# Minibinder variants against protein adenylyltransferase

Target, protein adenylyltransferase: MHPVIREKIPEIGRIAARHRVKRLGVFGSATGDRFDPASSDIDFVVEFEPMAPVEHARAYFGLAEDLARAFGREVDLVELSAVRNPFFRRSVEETCRDIYAVA

Starting minibinder: MSKKERVKLEVKLFLDFVEEKEKEDGGKEYSLKELKEINELWVKKISKELGFSEEIVREDSKELFRVYLHLYVKVNAKKNGMTEEEYFEKIKNQ

Co-folded model of the target and the binder:
Amino acid sequence: MHPVIREKIPEIGRIAARHRVKRLGVFGSATGDRFDPASSDIDFVVEFEPMAPVEHARAYFGLAEDLARAFGREVDLVELSAVRNPFFRRSVEETCRDIYAVA
Amino acid sequence: MSKKERVKLEVKLFLDFVEEKEKEDGGKEYSLKELKEINELWVKKISKELGFSEEIVREDSKELFRVYLHLYVKVNAKKNGMTEEEYFEKIKNQ
């Protein structure tokens, strides 16, 4: 996990808690040596606590906004249940590194 | 207003709009047709309020509606003891 992401884990935890996140991880380039701290997007995978659809959508978009602000760049936020491509789903599951989870 | 700022505002307004519609409709579960109609009503409302063409607002709404629809299906499928695929087919055929 790149140091730029590691150093922000406490702030990410506070953000995740505000949006009723059950589990948050990073995947893709953020977990490998090819991450460019100046330009790479950061790919997050998220699981939320159960919520009504409107509340869930507010949490989804609010989390994405707050993470983008924390890193000063665009982020991608993925819920595995929304992924239709089975090869992409497997890639996320295999590369994911947890950074926040409700105990 | 940049596209980013516009889309952020549109997300907030969309969710407020849908929440109000749900309250007006007594919390009923919508068909896919009804969800698409609600989205189109929002497009028309926001186009008029923000002064952008409906085409621009509708284009902005594609990802927003897709994400919301997915979440809608996920939550209500679980609530009804169905798979997401089963629930989607149910609301698609109503």

All structures and binding effects described here were computed rather than measured, and would need to be confirmed by experiment.

## The surfaces around target Pro53 and Arg58

Trial 1 introduced K78R into binder helix 3, where Lys78 had no consistent contact with the target. The variant's predicted binding paralleled that of the starting design, which remained the running best. Arg78 only grazed target Pro50, so exchanging one long cation for another probably mattered little at this peripheral site.

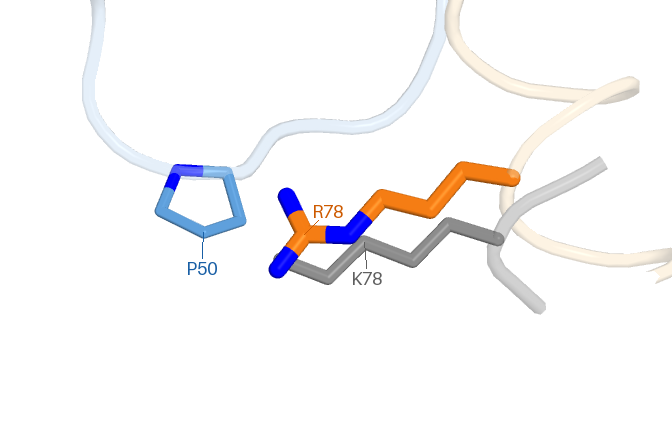
K78R beside target Pro50, with the old side chain in gray, the new one in orange and the target residue in blue. The close-ups each come from a single predicted structure, whose polar contacts are dashed; the description keeps to bonds found in a majority of the models.

Trial 2 examined D16L in helix 1, where binder Asp16 formed a salt bridge with target Arg58. Modelled binding was diminished, and the mutation was dropped. The variant could not be placed reliably on the target, but leucine cannot pair with arginine's charge, making loss of the salt bridge a likely cause.

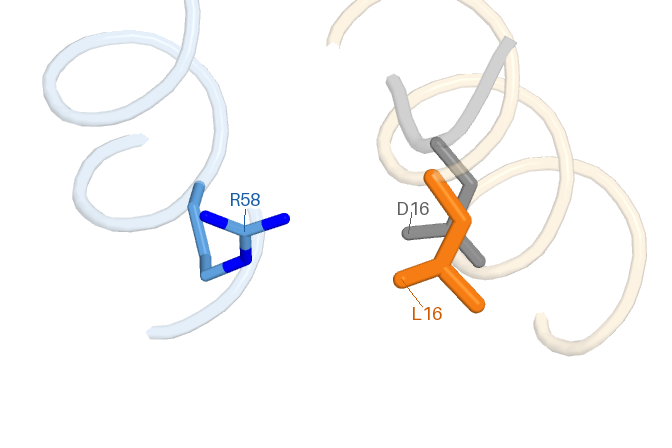
D16L with target Arg58.

In trial 3, V75Y replaced a helix 3 valine that rested against target Pro53. Predicted binding after the mutation was much stronger, and the variant became the running best. Tyr75 lay across target Met51, Ala52 and Pro53, while binder Lys74 gained a hydrogen bond to target Ser81. The broad ring probably covered nonpolar surface that the short valine could not reach.

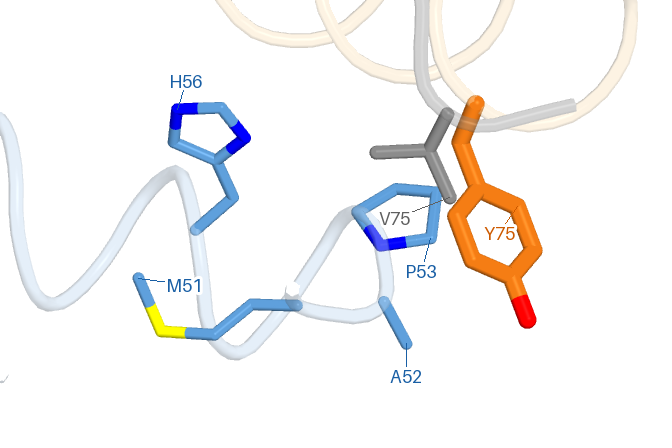
V75Y with target Met51, Ala52, Pro53 and His56.

Trial 4 placed L15K in helix 1, whose Leu15 sat against target Ala57 and Arg58. With lysine installed, the design was expected to be a far inferior binder, and leucine was retained. No dependable pose emerged. A positive charge presumably suited neither the methyl group of Ala57 nor the like charge of Arg58.

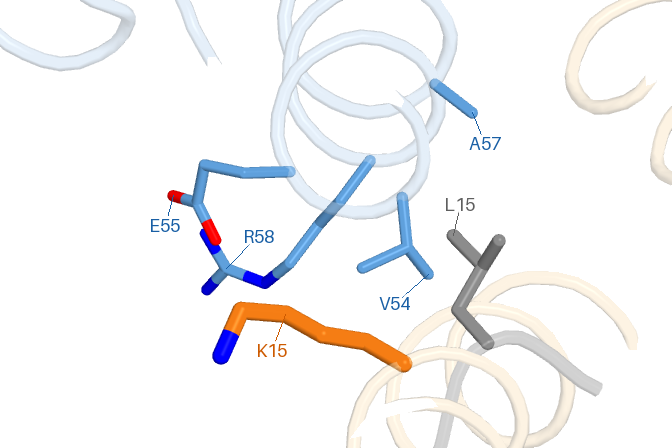
L15K with target Val54, Glu55, Ala57 and Arg58.

Trial 5 changed the same leucine with L15Y. This variant underperformed the running best in computed binding and was set aside. Tyr15 contacted target Pro53, Val54 and Ala57 in a shifted pose, in which binder Lys8 lost its salt bridge to target Glu65 and binder Arg66 approached the similarly charged target Arg84. The ring seemed too bulky to take leucine's place without displacing the binder.

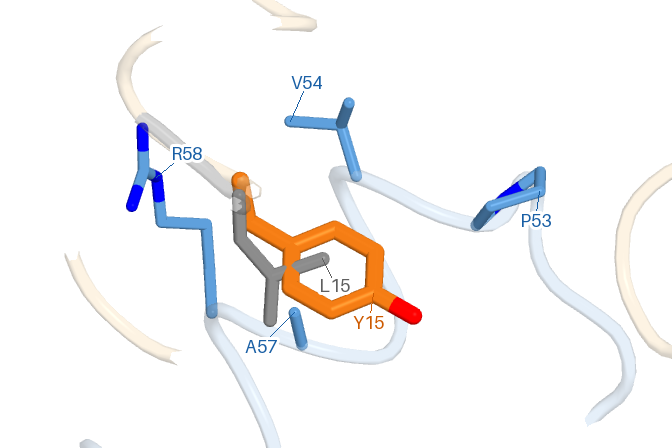
L15Y with target Pro53, Val54, Ala57 and Arg58, the old binder superposed on the new pose.

Trial 6 tested Y75N, removing the binder ring that spanned target Met51 to Pro53. The mutation reduced predicted binding, so tyrosine stayed. Asn75 still touched Pro53 and formed a hydrogen bond with target His56, against which binder Lys74 now also rested. These additions apparently did not make up for uncovering Met51 and Ala52.

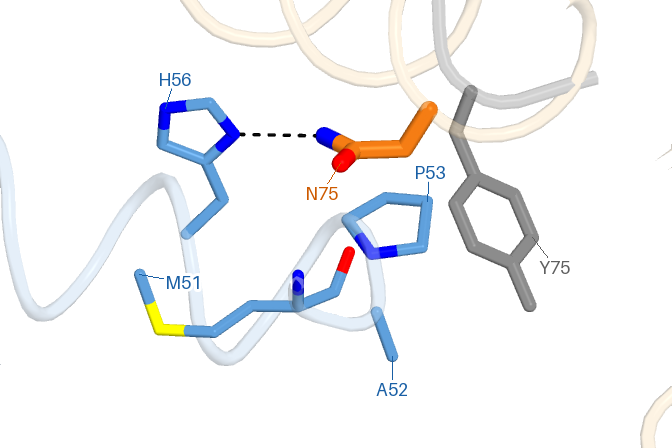
Y75N with target Met51, Ala52, Pro53 and His56.

In trial 7, Y72A truncated another helix 3 tyrosine, one that leaned on target Pro53 alone. Computed binding afterwards was about the same, and the running best was unchanged. Ala72 also reached Pro53, suggesting that a methyl group supplied most of what this position offered.

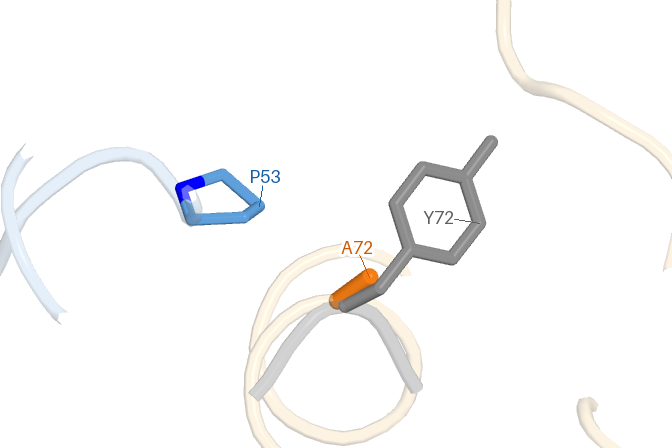
Y72A with target Pro53.

## The charged margins of the interface

Trial 8 combined K8Y + H70W. In helix 1, Lys8 lay against target Glu65 and formed a salt bridge with it, but was also near the positive target Arg69; in helix 3, His70 touched target Ala82. With both mutations installed, the design was predicted to be a roughly equivalent binder, and neither was kept. Tyr8 met Glu65 without the ion pair, Trp70 covered target Glu79 and Ala82, and binder Val18 lost contact with target Val54. Gains and losses may have cancelled, although the two effects could not be separated.

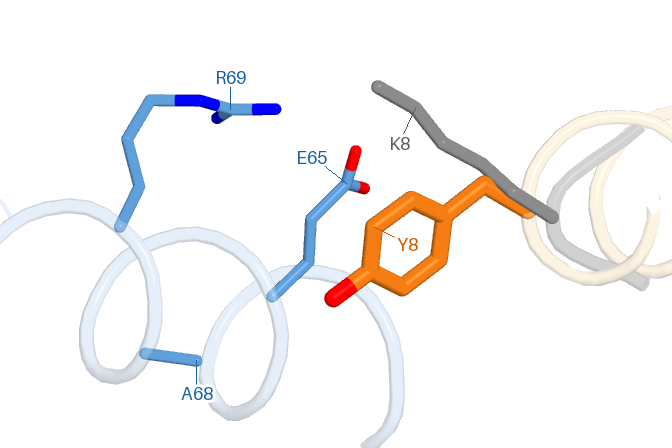
K8Y with target Glu65, Ala68 and Arg69.

Trial 9 applied K8N alone to the same binder lysine near target Glu65 and Arg69. The variant outperformed the running best in modelled binding and replaced it. Asn8 stayed against Glu65 and formed a hydrogen bond with it. The neutral amide probably preserved a polar link to the carboxylate while escaping repulsion from Arg69.

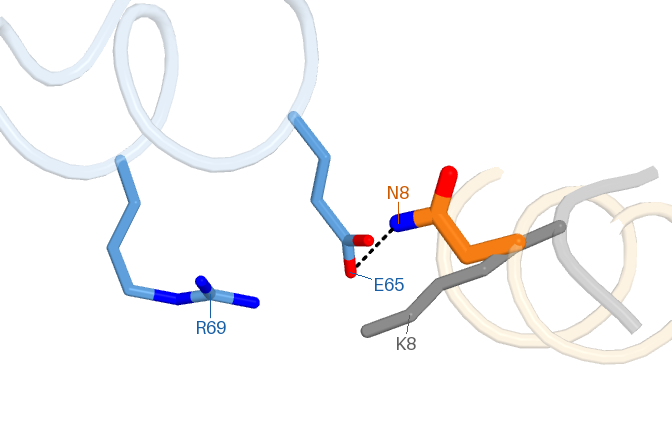
K8N with target Glu65 and Arg69.

Trial 10 examined Y75L + E84N. Binder Tyr75 covered target Met51, Ala52 and Pro53, whereas Glu84, in binder helix 4, only brushed target Arg84. Predicted binding was sharply diminished, and the pair was discarded. There was no trustworthy pose from which to read new contacts. Loss of the ring was a plausible contributor, given the other variants at position 75, but removing a negative charge near Arg84 may also have mattered.

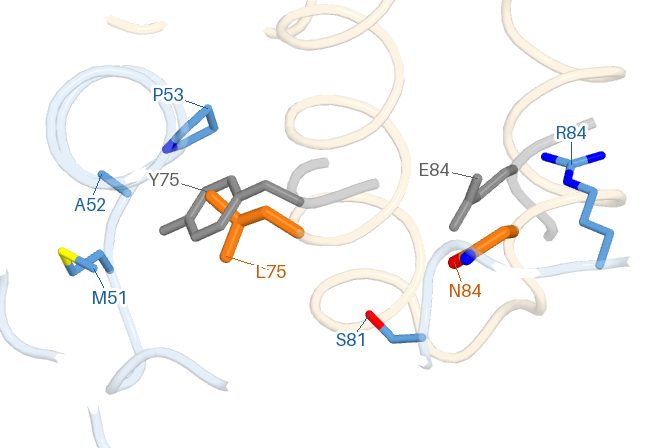
Y75L + E84N with target Met51, Ala52, Pro53, Ser81 and Arg84.

In trial 11, E19I replaced a helix 1 glutamate that lay against target Val54 and formed a salt bridge with target Arg58. Binding after the mutation was computed to be much weaker, and glutamate was kept. Ile19 maintained the Val54 contact, which binder Leu15 now shared, but the salt bridge was gone. As with D16L, a hydrophobic side chain appeared to be a poor substitute for an acid facing Arg58.

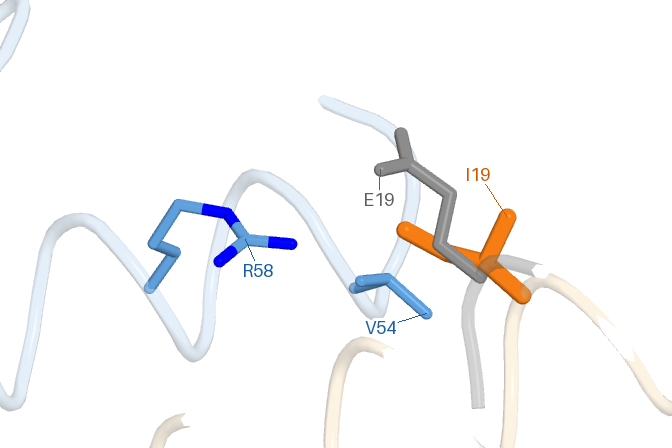
E19I with target Val54 and Arg58.

## Helix 3 along the target surface from Pro53 to Phe61

Trial 12 introduced L71A, shortening a binder leucine that pressed against target His56 and Ala57. With alanine installed, the design was predicted to be a far superior binder and became the running best. Ala71 contacted target Pro53 and His56. Along the helix, binder Glu63 reached target Phe61, binder Val67 reached target Ala57, and binder His70 gained a hydrogen bond to target Glu79. Meanwhile, binder Asn8 lost its packing against target Glu65, and binder Val18 and Tyr68 parted from target Val54. Leucine may have acted as a wedge, so that removing it let helix 3 settle more closely.

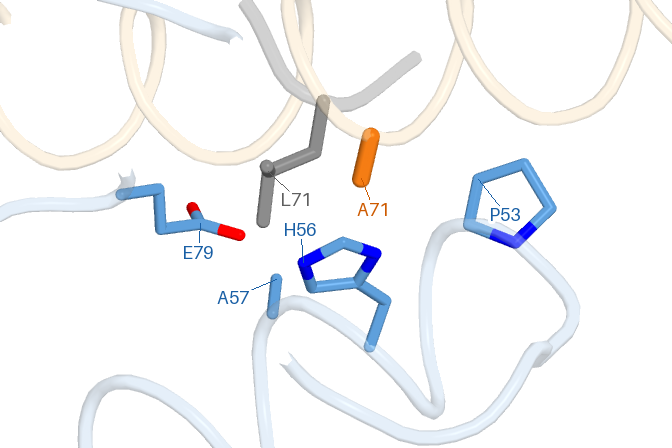
L71A with target Pro53, His56, Ala57 and Glu79.

Trial 13 paired L64F + E84M. Binder Leu64 rested on target Phe61, and binder Glu84 now had only a marginal contact with target Ser81. The variant's predicted binding surpassed that of the running best, and both mutations were carried forward. Phe64 remained against Phe61, and Met84 scarcely reached Ser81. Binder Lys4 gained a salt bridge to target Glu74, binder Tyr68 returned to target Val54, and binder His70 settled against Ser81. Contact between two aromatic rings was a plausible benefit, but neither mutation was tested alone.

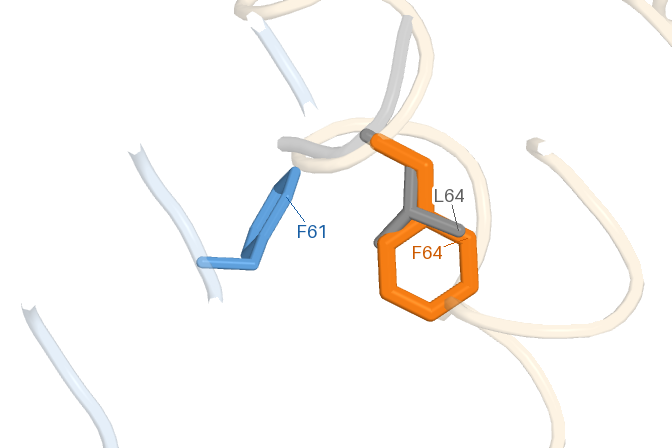
L64F with target Phe61.

Trial 14 tested V67Y at a binder valine nestled among target Ala57, Tyr60 and Phe61. The mutation lowered modelled binding and was not adopted. Tyr67 kept those neighbours and formed hydrogen bonds with target His56 and Glu79, while binder Lys74 gained a salt bridge to Glu79. However, binder His70 lost its own hydrogen bond to Glu79, and binder Glu63 and Tyr68 lost contact with target Phe61 and Val54, respectively. Accommodating the ring probably cost more than its new bonds returned.

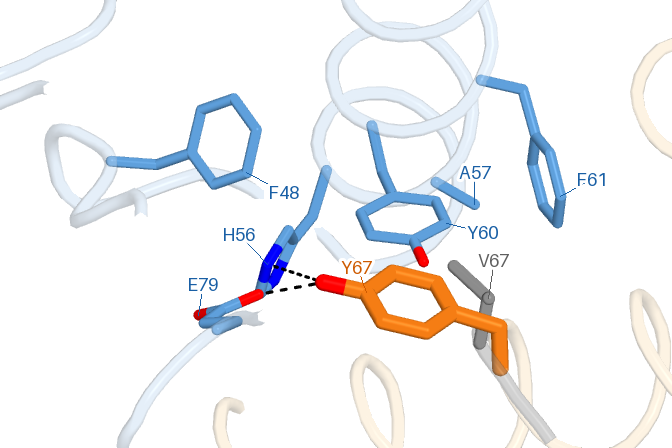
V67Y with target Phe48, His56, Ala57, Tyr60, Phe61 and Glu79.

In trial 15, V67I enlarged the same valine by one carbon. Predicted binding afterwards was essentially the same, and valine stayed. Ile67 likewise contacted target Ala57, Tyr60 and Phe61, suggesting that the site tolerated a slightly larger branched side chain. The salt bridge from binder Lys4 to target Glu74 disappeared without an evident penalty.

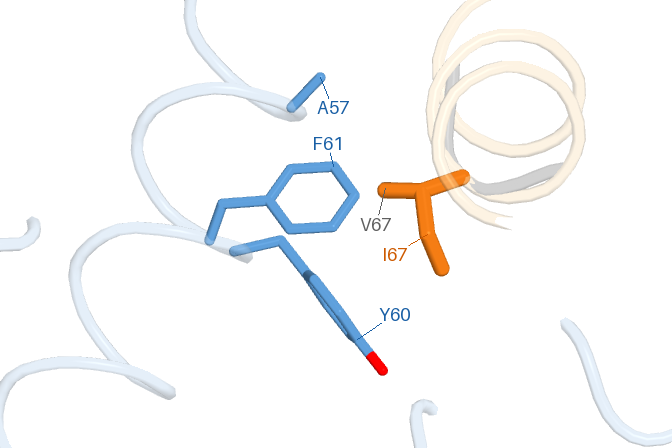
V67I with target Ala57, Tyr60 and Phe61.

Trial 16 introduced Y68V, where binder Tyr68 lay over target Pro53 and Val54. With valine installed, the design was expected to be a comparable binder, and the running best stood. Val68 gave up both contacts and only skimmed target Ala57. The contacts did not explain why this loss cost so little.

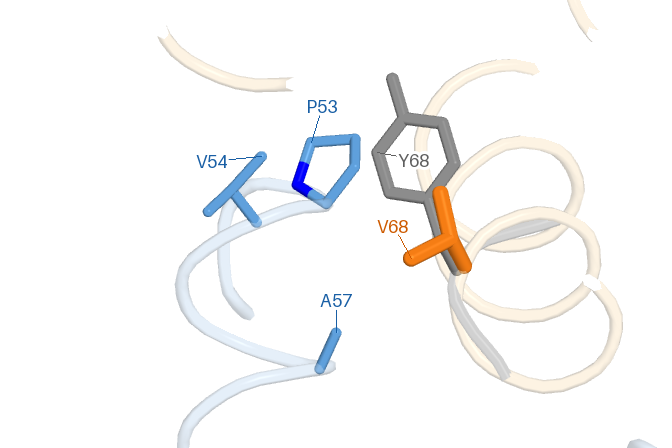
Y68V with target Pro53, Val54 and Ala57.

Trial 17 combined K4H + K74R. Lys4, in binder helix 1, formed the salt bridge with target Glu74, while binder Lys74 lightly touched target His56 and Ser81. The variant's computed binding roughly matched that of the running best, and both lysines were retained. His4 hardly reached Glu74, whereas Arg74 lay against His56 and formed a hydrogen bond with the backbone of target Phe48. The changes may have offset each other, or each may have mattered little.

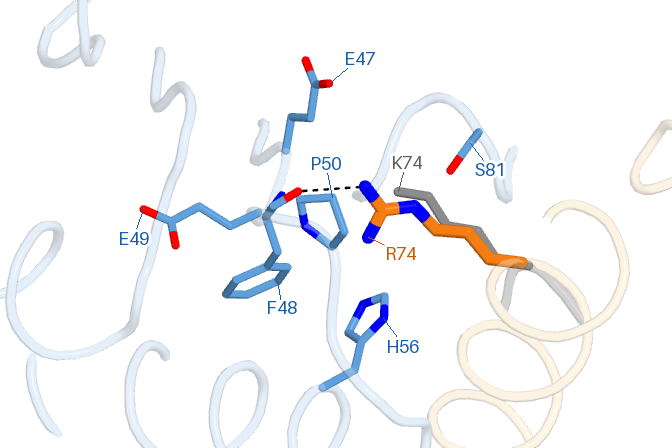
K74R with target Glu47, Phe48, Glu49, Pro50, His56 and Ser81.

Trial 18 examined Y68K, again replacing the binder tyrosine over target Pro53 and Val54. Predicted binding was greatly diminished, and the mutation was rejected. The variant's placement was too uncertain to assign contacts. Because valine had been tolerated, the likelier cause was a charge introduced beside nonpolar surface, rather than the missing ring.

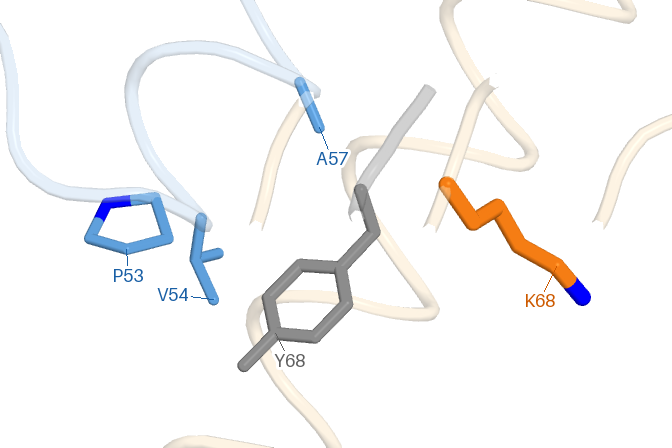
Y68K with target Pro53, Val54 and Ala57, the variant superposed on the earlier design's pose.

In trial 19, V67F replaced the binder valine among target Ala57, Tyr60 and Phe61. Modelled binding after the mutation was weaker, and valine was retained. Phe67 additionally reached target His56. Binder Lys12 gained a salt bridge to target Glu65, and binder Lys74 gained polar links to target Glu79 and Ser81, while binder Lys4 lost its salt bridge. As with V67Y, binder Glu63 and Tyr68 separated from target Phe61 and Val54. This shared pattern pointed to ring bulk, rather than the tyrosine hydroxyl, as the probable difficulty.

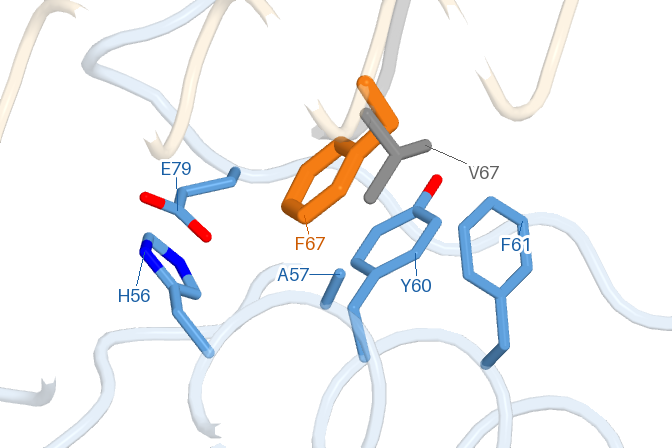
V67F with target His56, Ala57, Tyr60, Phe61 and Glu79.

## The interface as a whole

The best design overall came from trial 13 and carried K8N + L64F + L71A + V75Y + E84M. It was predicted to bind far better than the starting design, and its interface was modelled with confidence.

Best design: MSKKERVNLEVKLFLDFVEEKEKEDGGKEYSLKELKEINELWVKKISKELGFSEEIVREDSKEFFRVYLHAYVKYNAKKNGMTMEEYFEKIKNQ

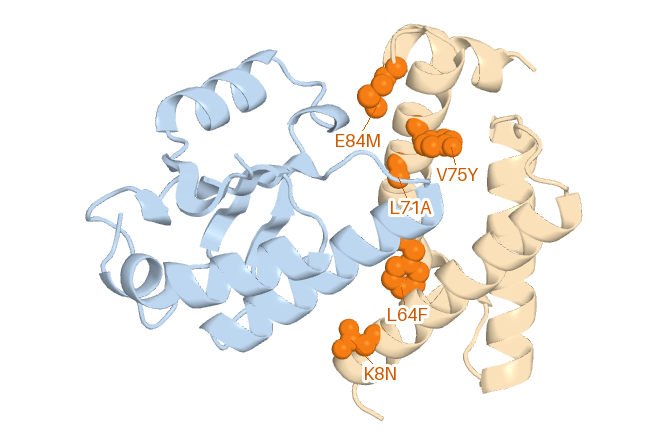
The whole final complex, with the target in pale blue, the binder in pale orange and the side chains that differ from the start as orange spheres.

On binder helix 1, the predictions favored acids at positions 16 and 19 to pair with target Arg58, and leucine at 15 against target Ala57 and Arg58. Neutral asparagine was preferred to lysine at position 8, where target Glu65 and Arg69 presented opposite charges.

On helix 3, they favored side chains sized to the available space: tyrosine at 75 across target Met51 to Pro53, a small alanine at 71 against target His56, and valine or isoleucine at 67. In the best design, binder Val11, Glu63, Phe64 and Val67 surrounded target Phe61, although Phe64 was supported only together with Met84, and binder His70 formed hydrogen bonds with target Glu79, Ser81 and the backbone of Ala82. Binder positions 68, 72 and 78 tolerated valine, alanine and arginine, respectively.

The predictions disfavored lysine at binder positions 15 and 68, aromatic rings at 15 and 67, a bulky leucine at 71, smaller replacements for Tyr75, and hydrophobic substitutes for either acid facing target Arg58.